# Building a helical binder against an acyl-CoA thioesterase, one substitution at a time

The target is an acyl-CoA thioesterase from Bacteroidia, and the chain used here may be just one domain of it. Enzymes of this family split acyl-CoA into a free fatty acid and coenzyme A. The binder is a minibinder, a small helical protein of 81 residues.

Target sequence: MKDYFFELKMKVRDYECDAQGIVNNANYQHYMEHTRHEFILYRGIRFSELHEQGIDPVVARIALEYKSPLKGGDEFISKLNVRKEGIRYVFEQDIYRAEDERLCVKAVVECVCVIKGRLGTHEMFDKILE

Starting binder sequence: EEIELSESQELKAADVLKKYLKKKGVDEQSNFLTVKIFLRIVKKNGGKISKEDLFEFGKVVADLEPSEVTELWDFFKKLAQ

Backbone model:
């Protein structure tokens, strides 16, 4: 069983679906972005503090595997881990349907920090690794 | 070694990078994100870009070989002239 640093229960909204009631693929990235933002807050990092320090975390690469679709009204659990590979922060993000815990989407999201115009790392942001 | 790009030259440099990544077979989403990061770095430096920073960007963000980054650097130097 995979150990996760953080999880968030969410619900599919009707406007996130196509005409057949199935979640549009682009919205999975939105769910994952929201989860990363909530995780950062959970680790005690304020976005205003990141801005003041000139720390700009940005997505460099994202890869998704669509296993099973979510539909309108579904509740799901958005889970993540993060590790550091050099100056890359690698988020492993998986989405599970809440009803039956079926794996719906697997993702790897690679982020870097731009700090005052240079790629780098910062101890404030590294709190996400603790 | 450092160059300085005007705002219009920054856009031309971004276009060069975009076309290079497309030719290399990089998918549209990865290309877009890579170019976005490039522009953010250059803008935060007031249009200045060092050779060392471009090599680190190429390695970490763009997955480019040193020879590929050298080729881009040479194009960017010509743009800055």
């Amino acid at each position: 069983m995979k150990d996760y640093f953080f999880e968030l229960k969410m619900k599919v909204r009707d406007y996130e679906c196509d005409a057949q009631g199935i979640v549009n693929n682009a919205n999975y990235q939105h769910y994952m972005e929201h989860t990363r933002h909530e995780f950062i807050l959970y680790r005690g990092i304020r976005f205003s503090e990141l801005h003041e320090q000139g720390i700009d975390p940005v997505v460099a690469r994202i890869a998704l595997e669509y296993k099973s679709p979510l539909k309108g009204g579904d509740e799901f659990i958005s889970k993540l881990n993060v590790r550091k590979e050099g100056i890359r922060y690698v988020f492993e993000q998986d989405i599970y349907r809440a009803e039956d815990e079926r794996l719906c989407v697997k993702a790897v999201v690679e982020c870097v920090c731009v700090i005052k115009g240079r790629l780098g790392t910062h101890e404030m942001f590294d709190k996400i690794l603790e | 070694e450092e160059i300085e790009l005007s705002e219009s030259q920054e856009l031309k440099a971004a276009d060069v990078l975009k076309k290079y990544l497309k030719k290399k077979g990089v998918d549209e989403q990865s290309n877009f994100l890579t170019v976005k990061i490039f522009l953010r770095i250059v803008k935060k430096n007031g249009g200045k870009i060092s050779k060392e920073d471009l090599f680190e960007f190429g390695k970490v963000v763009a997955d480019l070989e040193p020879s590929e980054v050298t080729e881009l650097w040479d194009f960017f130097k010509k743009l800055a002239q």

The site on the target is mostly strand. D56, V58, V59, A60, R61, I62, R88, V112, V114 and I115 lie in strands, while I87, K116, G117, R118 and L119 sit in loops and Q29 in a helix. So the surface mixes small greasy residues with several positive charges, one acid and a stretch of exposed backbone around G117. Both the structures and the binding effects described below are computed, not measured, and however plausible they look, they remain predictions.

For the starting binder, the modelling gives no dependable picture of how it sits on the target. Each step below makes one or two substitutions in the best design so far, and a substitution is kept only if the prediction improves.

## K44Q

Position 44 is on the binder's second helix, and here lysine becomes glutamine. Against the target, the K44Q form is predicted to perform better than the starting design, so it becomes the best design so far. The old lysine has no reliably modelled contacts to compare with. The new glutamine's side chain hydrogen-bonds to the backbone of the target's G117 and rests against that residue. A likely reason for the gain is charge: a neutral amide can bond to the backbone without bringing another positive charge close to the target's K116.

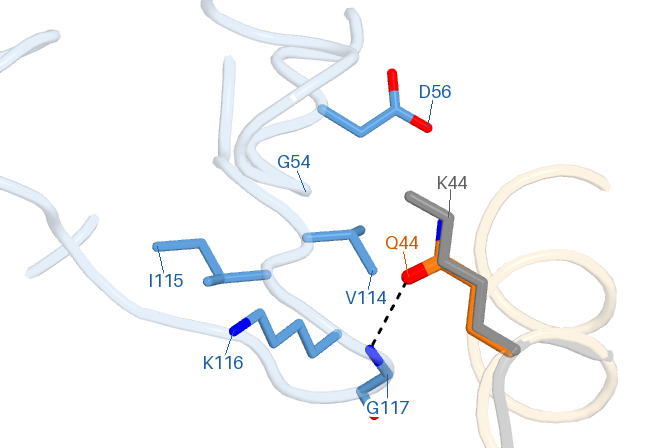
Close-up of K44Q, with the old side chain in gray, the new one in orange and target residues including D56, K116 and G117 in blue. The close-ups each come from a single predicted structure, whose polar contacts are dashed; the text goes by what most predictions agree on, which may be fewer bonds.

## L33N

Position 33 is also on helix 2, and this substitution swaps leucine for asparagine. L33N is predicted to render the binder less potent at binding the target, and the leucine stays. In the best design so far, L33 sits against the target's A60, one greasy side chain on another. With asparagine, the model no longer places the residue reliably. The probable cause is polarity, since an amide has little to offer a small nonpolar patch.

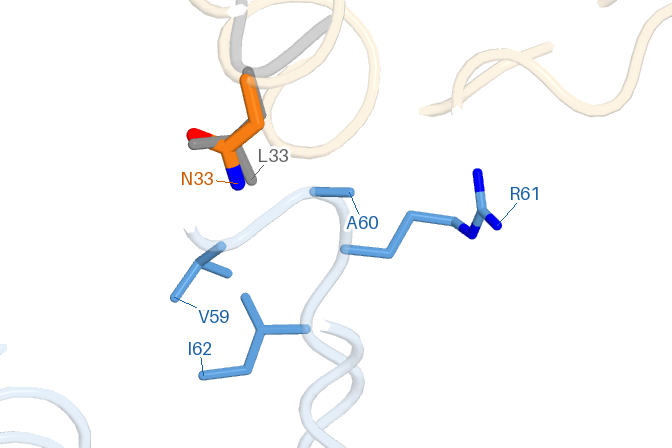
Close-up of L33N beside the target's V59, A60, R61 and I62.

## Q29R/Q44N

Two substitutions on helix 2 come together here: glutamine to arginine at 29, and glutamine to asparagine at 44. The Q29R/Q44N variant is likely to bind the target far less avidly than the best design so far, and neither change is kept. Before, the binder's Q29 makes only light contact with the target's own Q29 and I62, while Q44 holds the backbone of G117. Afterwards, neither new side chain has a trustworthy placement. Asparagine is shorter than glutamine and arginine adds a charge near the target's R61, so either could be at fault, and this step can't separate them.

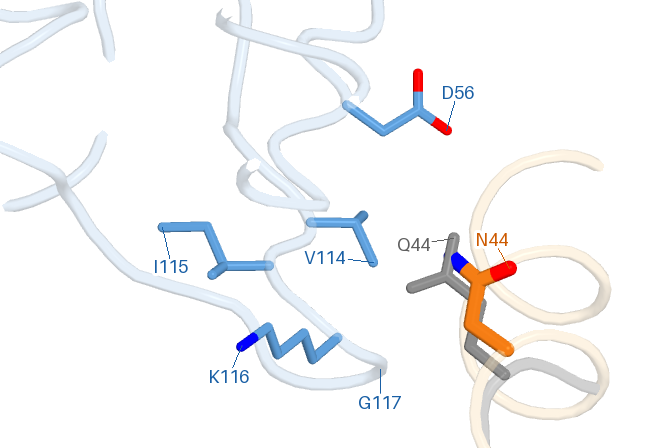
Close-up of the Q44N half of the pair, with the target's D56, V114, I115, K116 and G117.

## S30N

At position 30, on helix 2, serine becomes asparagine. It seems from the predictions that the S30N variant binds the target far more strongly than the best design so far, and it takes over that place. The serine has no lasting contact with the target. The asparagine lies against the target's R61, and its side chain hydrogen-bonds to the backbone of I62. Elsewhere, the binder's R40 now rests on V114, while D63 loses its salt bridges with R61 and R88, and V60 loses a backbone hydrogen bond to R88. The larger amide probably reaches a partner that the small serine does not, and that seems to outweigh the losses.

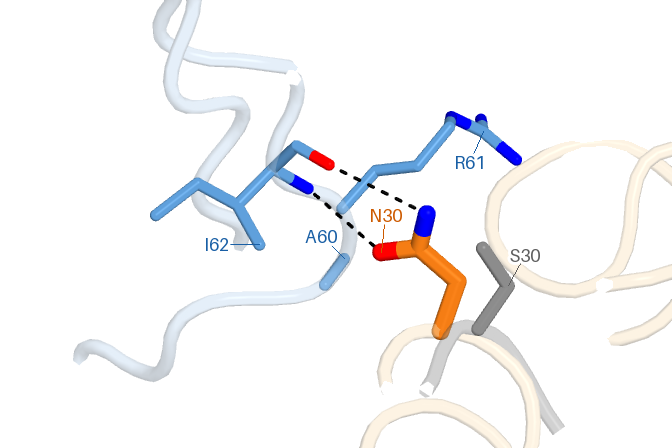
Close-up of S30N, with the target's A60, R61 and I62.

## N30D

The same position changes again, from asparagine to aspartate. It is through N30D that the binder is modified, and its predicted affinity for the target falls sharply, so N30 remains. The aspartate still touches R61 and forms a salt bridge with it, but the hydrogen bond to the backbone of I62 is gone. Nearby, Q29, T34 and Q44 each pick up a hydrogen bond to the target, while R40 lets go of V114. On a simple count this looks like a fair trade, yet the prediction says otherwise. The neutral amide's bond to the backbone may matter more here than a charge pair with R61.

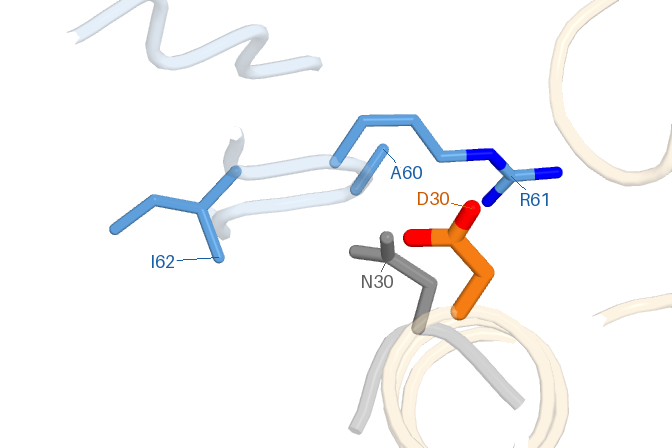
Close-up of N30D, with the target's A60, R61 and I62.

## R40F

Position 40, further along helix 2, goes from arginine to phenylalanine. Against the target, the R40F form is predicted to perform on a par with the best design so far, and it is not carried forward. The arginine lies along D56, V58 and V114 and forms a salt bridge with D56. The phenylalanine keeps D56 and V114 but gives up V58 and the salt bridge. Perhaps the greasy ring gains from V114 roughly what the lost charge pair costs.

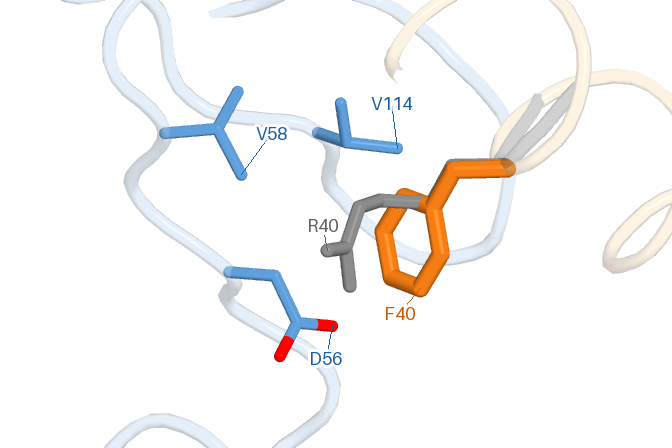
Close-up of R40F, with the target's D56, V58 and V114.

## Q29W

At position 29, near the start of helix 2, glutamine becomes tryptophan. Q29W is predicted to render the binder less potent at binding the target, so the glutamine stays. The binder's Q29 hydrogen-bonds to the target's Q29 and rests on I62. The tryptophan keeps a hydrogen bond to the target's Q29 and leans on that residue, but it loses I62. Two new backbone hydrogen bonds to R88, from the binder's K59 and V60, do not rescue it. The ring may simply be too bulky for this spot.

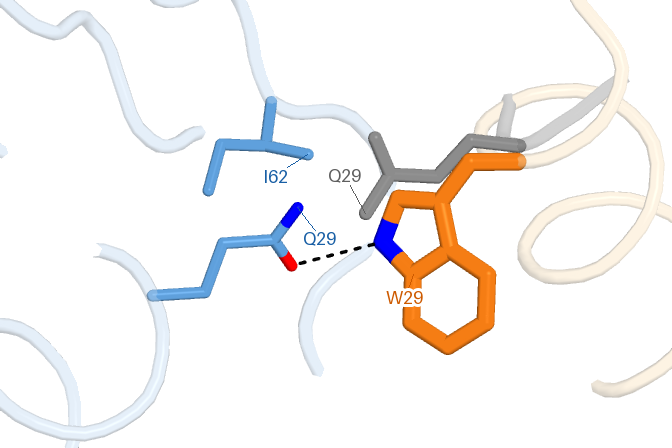
Close-up of Q29W, with the target's Q29 and I62.

## L33N, on the newer background

Leucine to asparagine at 33 returns, this time in a binder that already carries N30. The L33N variant is likely to bind the target less avidly than the best design so far, and L33 is kept. The leucine's contact with A60 gives way to faint touches on V59, A60 and I62. The polarity explanation from the earlier test still fits: the asparagine is near the greasy patch without settling into it.

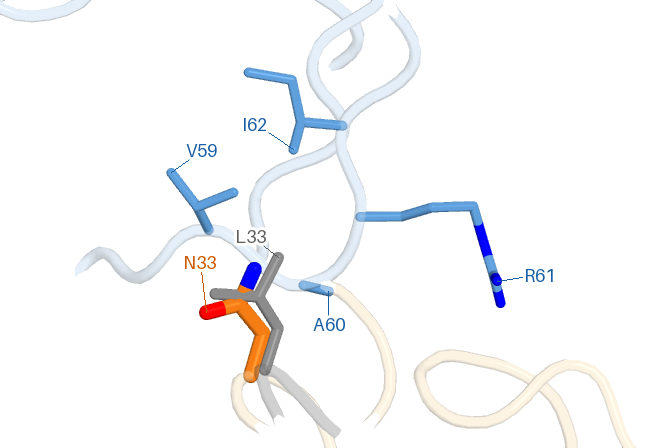
Close-up of L33N in the N30 background, with the target's V59, A60, R61 and I62.

## L33F/V60M

This step pairs leucine to phenylalanine at 33 with valine to methionine at 60, on helix 3. It seems from the predictions that the L33F/V60M variant binds the target less strongly than the best design so far, and both changes are dropped. F33 reaches V59, A60 and I62, where the leucine meets only A60. M60 keeps I87 and adds a backbone hydrogen bond to R88, but loses L119. D63 also regains salt bridges with R61 and R88. These contacts don't explain the decline. Oversized side chains are one possibility, and the blame can't be divided between the two.

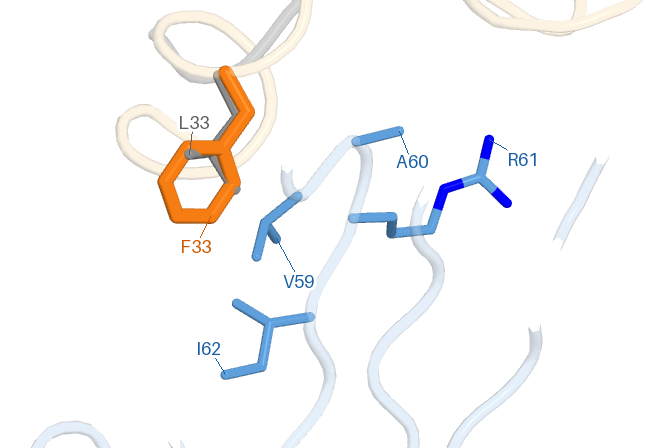
Close-up of the L33F half of the pair, with the target's V59, A60, R61 and I62.

## I41F/N45A

Two neighbors on helix 2 change: isoleucine to phenylalanine at 41 and asparagine to alanine at 45. It is through I41F/N45A that the binder is modified, and its predicted affinity for the target drops steeply, so both originals stay. I41 sits against V114 and L119, while N45 rests on G117 and hydrogen-bonds to its backbone through its side chain. Neither replacement is placed with any certainty. Alanine can't make that side-chain bond, and phenylalanine is a good deal larger than isoleucine, but the pair doesn't reveal which matters more.

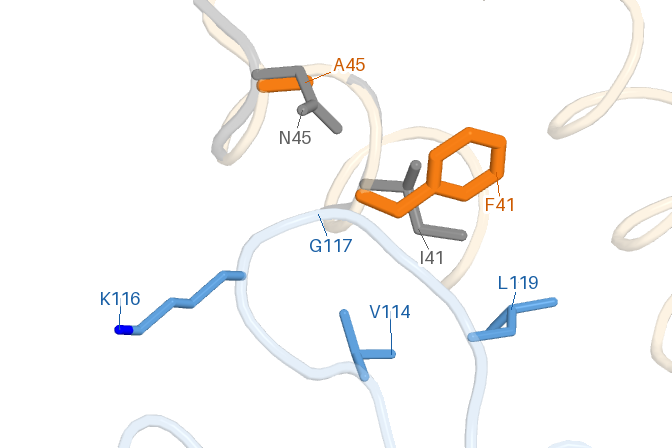
Close-up of I41F and N45A, with the target's V114, K116, G117 and L119.

## N30M/R40L

Asparagine becomes methionine at 30, and arginine becomes leucine at 40. Against the target, the N30M/R40L form is predicted to perform far worse than the best design so far, and it is set aside. M30 lies against R61 and I62 but has no hydrogen bond to the backbone of I62. L40 keeps only V114, losing D56, V58 and the salt bridge. Methionine's side chain can't replace the amide's bond, which may be much of the problem, though R40L could share in it.

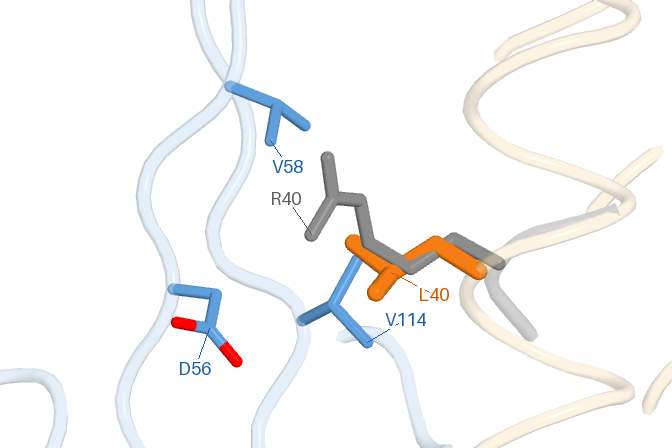
Close-up of the R40L half of the pair, with the target's D56, V58 and V114.

## V61I

On helix 3, valine 61 becomes isoleucine, one carbon larger. V61I is predicted to render the binder less potent at binding the target, so the valine stays. The binder's backbone at 61 hydrogen-bonds to R61 of the target in both versions, and the side chain touches L119 in both. The isoleucine even adds V112. The contacts therefore give no reason for the loss; a tight fit with no room for the extra carbon is only a guess.

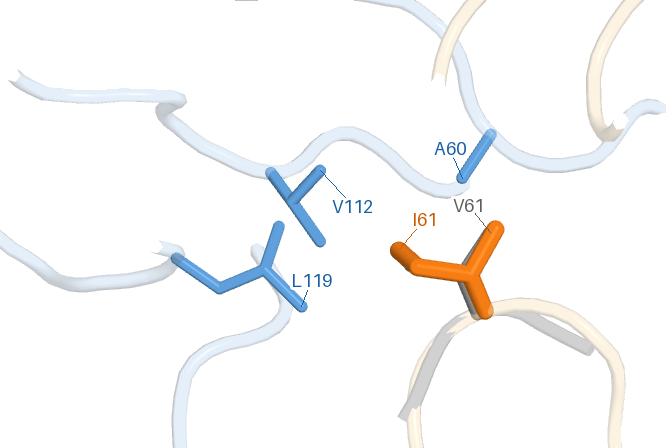
Close-up of V61I, with the target's A60, V112 and L119.

## Q44H

Glutamine 44 becomes histidine. The Q44H variant is likely to bind the target less avidly than the best design so far, and Q44 is kept. The glutamine's side chain bonds to the backbone of G117. The histidine's bonds to the backbone of K116 instead, and it touches both K116 and G117, while the neighboring N45 loses its contact with G117. A rigid ring may suit this loop less well than a slim, flexible amide.

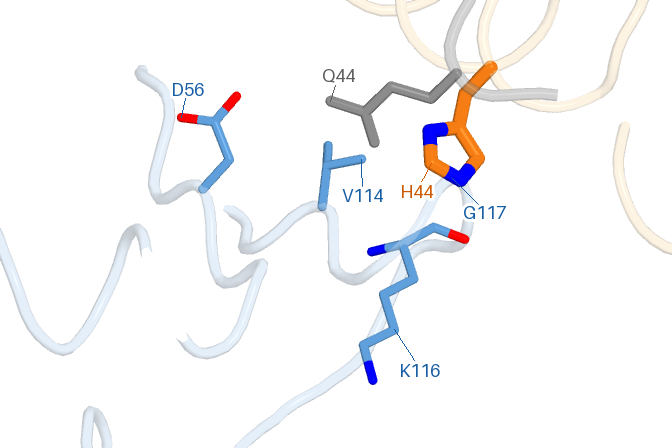
Close-up of Q44H, with the target's D56, V114, K116 and G117.

## E56Y/F57L

Two adjacent residues on helix 3 change: glutamate to tyrosine at 56 and phenylalanine to leucine at 57. It seems from the predictions that the E56Y/F57L variant binds the target far less strongly than the best design so far, so neither is kept. Locally the contacts grow: Y56 adds I87 to L119, and L57 sits firmly on L119, which F57 only grazes. D63 also gains a salt bridge with R61. But I41 loses V114, N45 loses G117 and V60 loses L119. The bulky tyrosine may disturb its neighbors, though the pair leaves that open.

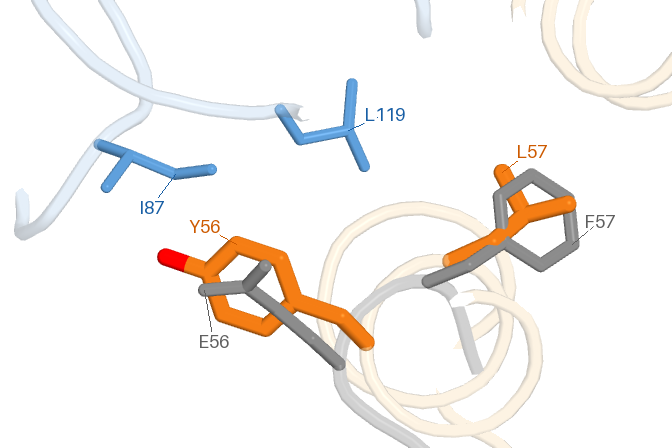
Close-up of E56Y and F57L, with the target's I87 and L119.

## N30E

Position 30 changes once more, from asparagine to glutamate. It is through N30E that the binder is modified, and its predicted affinity for the target falls sharply, so N30 stays. The glutamate forms a salt bridge with R61 but loses the bond to the backbone of I62. Further contacts go too: the binder's Q29 with the target's Q29, R40 with V114, and Q44's packing against G117. As with aspartate, pairing a negative charge with R61 doesn't seem to make up for the missing neutral amide.

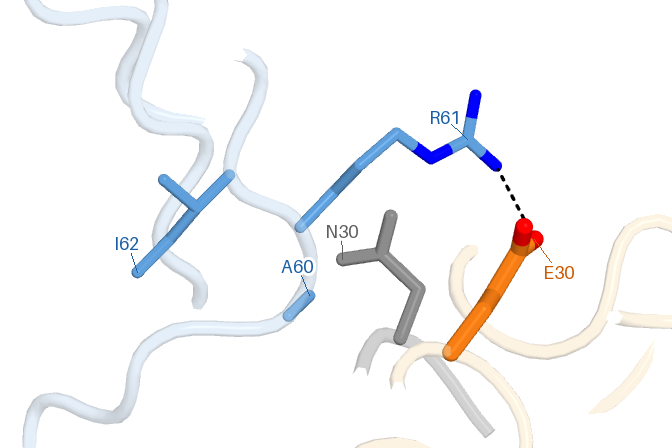
Close-up of N30E, with the target's A60, R61 and I62.

## N30Y/L33M

Asparagine becomes tyrosine at 30, alongside leucine to methionine at 33. Against the target, the N30Y/L33M form is predicted to perform far worse than the best design so far, and both changes are discarded. The originals hold R61, the backbone of I62 and A60; neither new side chain is reliably placed. Tyrosine is much bulkier than asparagine, which could explain the loss, but the part played by methionine is unknown.

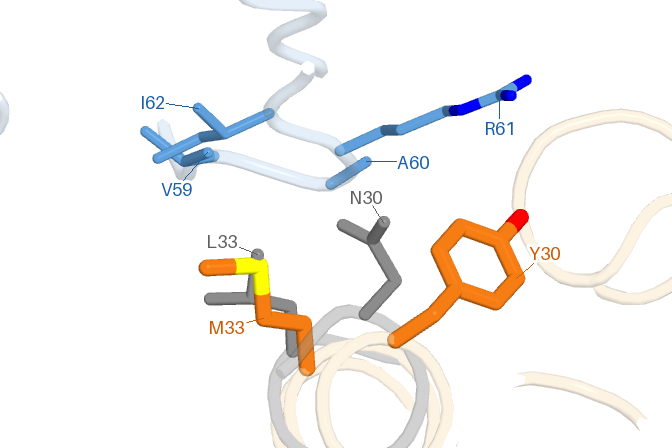
Close-up of N30Y and L33M, with the target's V59, A60, R61 and I62.

## I41L

Isoleucine 41 becomes leucine, a side chain of the same size with a different branch. I41L is predicted to render the binder neither more nor less potent at binding the target, and the isoleucine stays in place. Leucine keeps V114 and L119 and also touches G117 and R118. The wider contact brings no predicted gain, perhaps because the two side chains are so alike in size and greasiness.

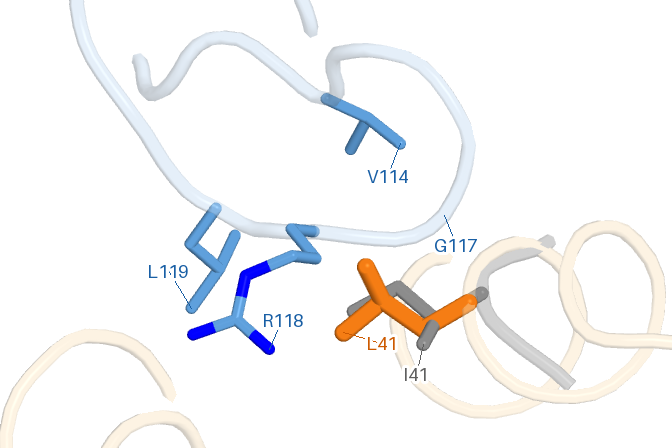
Close-up of I41L, with the target's V114, G117, R118 and L119.

## R40M/I41M

Arginine 40 and isoleucine 41 both become methionine. The R40M/I41M variant is likely to bind the target more avidly than the best design so far, and it replaces it. M40 keeps the arginine's contacts with D56, V58 and V114 but not the salt bridge. M41 keeps L119, gains G117 and loses V114. Around them, Q44 shifts its packing from G117 to K116 and adds a hydrogen bond to the backbone of K116, E56 meets I87, and N45 lets go of G117. Flexible, nonpolar methionines may suit the greasy parts of this surface, but the gain belongs to the pair, since neither was tested alone.

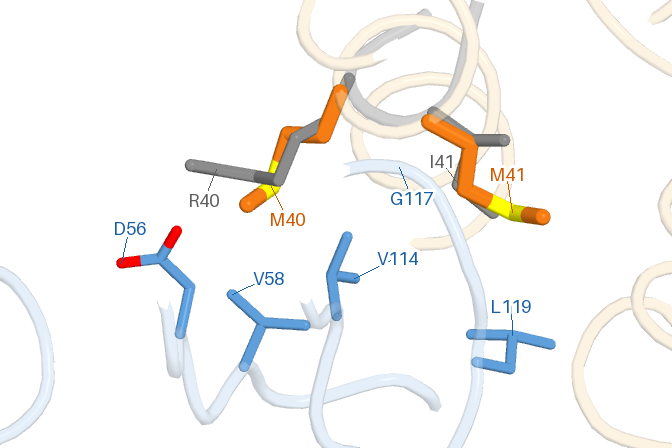
Close-up of R40M and I41M, with the target's D56, V58, V114, G117 and L119.

## The best design overall

The last variant is the overall best. It carries K44Q, S30N, R40M and I41M, and is predicted to bind far more strongly than the starting binder.

Final binder sequence: EEIELSESQELKAADVLKKYLKKKGVDEQNNFLTVKIFLMMVKQNGGKISKEDLFEFGKVVADLEPSEVTELWDFFKKLAQ

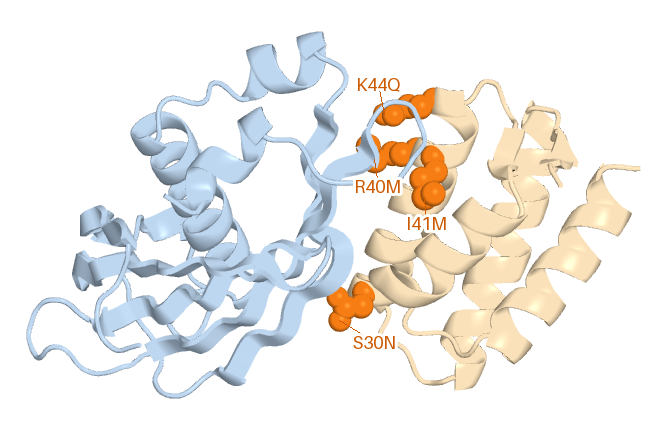
The whole modelled complex, target in pale blue and binder in pale orange, with the side chains that differ from the start shown as orange spheres.

## What this target wants from a binder

The predictions favor a binder whose second helix carries most of the interface, with the third helix in support.

Position 30 gives the clearest lesson. It calls for a neutral amide that can bond to the backbone of the target's I62. Aspartate and glutamate each do far worse alone, despite their salt bridges with R61, and methionine and tyrosine appear only in pairs that fail badly. Position 44 also favors an amide, here glutamine, which in the final model bonds to D56 and to the backbone of K116 and G117. Histidine is worse, lysine looks poorer, and asparagine is doubtful because it was tested only alongside another change.

Position 33 wants a greasy side chain against A60. Asparagine loses ground in both backgrounds, while phenylalanine and methionine remain unresolved. I37, never varied, adds to the same patch through V58 and A60.

Positions 40 and 41 favor nonpolar side chains, with some freedom. The salt bridge from R40 to D56 seems dispensable, since phenylalanine matches arginine and the methionine pair improves on the original. Leucine at 41 is neutral, and phenylalanine there is suspect but not isolated.

At 29, glutamine is preferred to tryptophan. On helix 3, V61 is best left alone, and V60 and E56 give no clear reason to change. D53, also untested, forms a salt bridge with the target's R118 and looks worth keeping.

The broader caution is that more contacts don't guarantee a better prediction. What to avoid, on this evidence, is trading a well-placed amide for a charge, putting a polar group against A60, or adding bulk where the fit already looks close.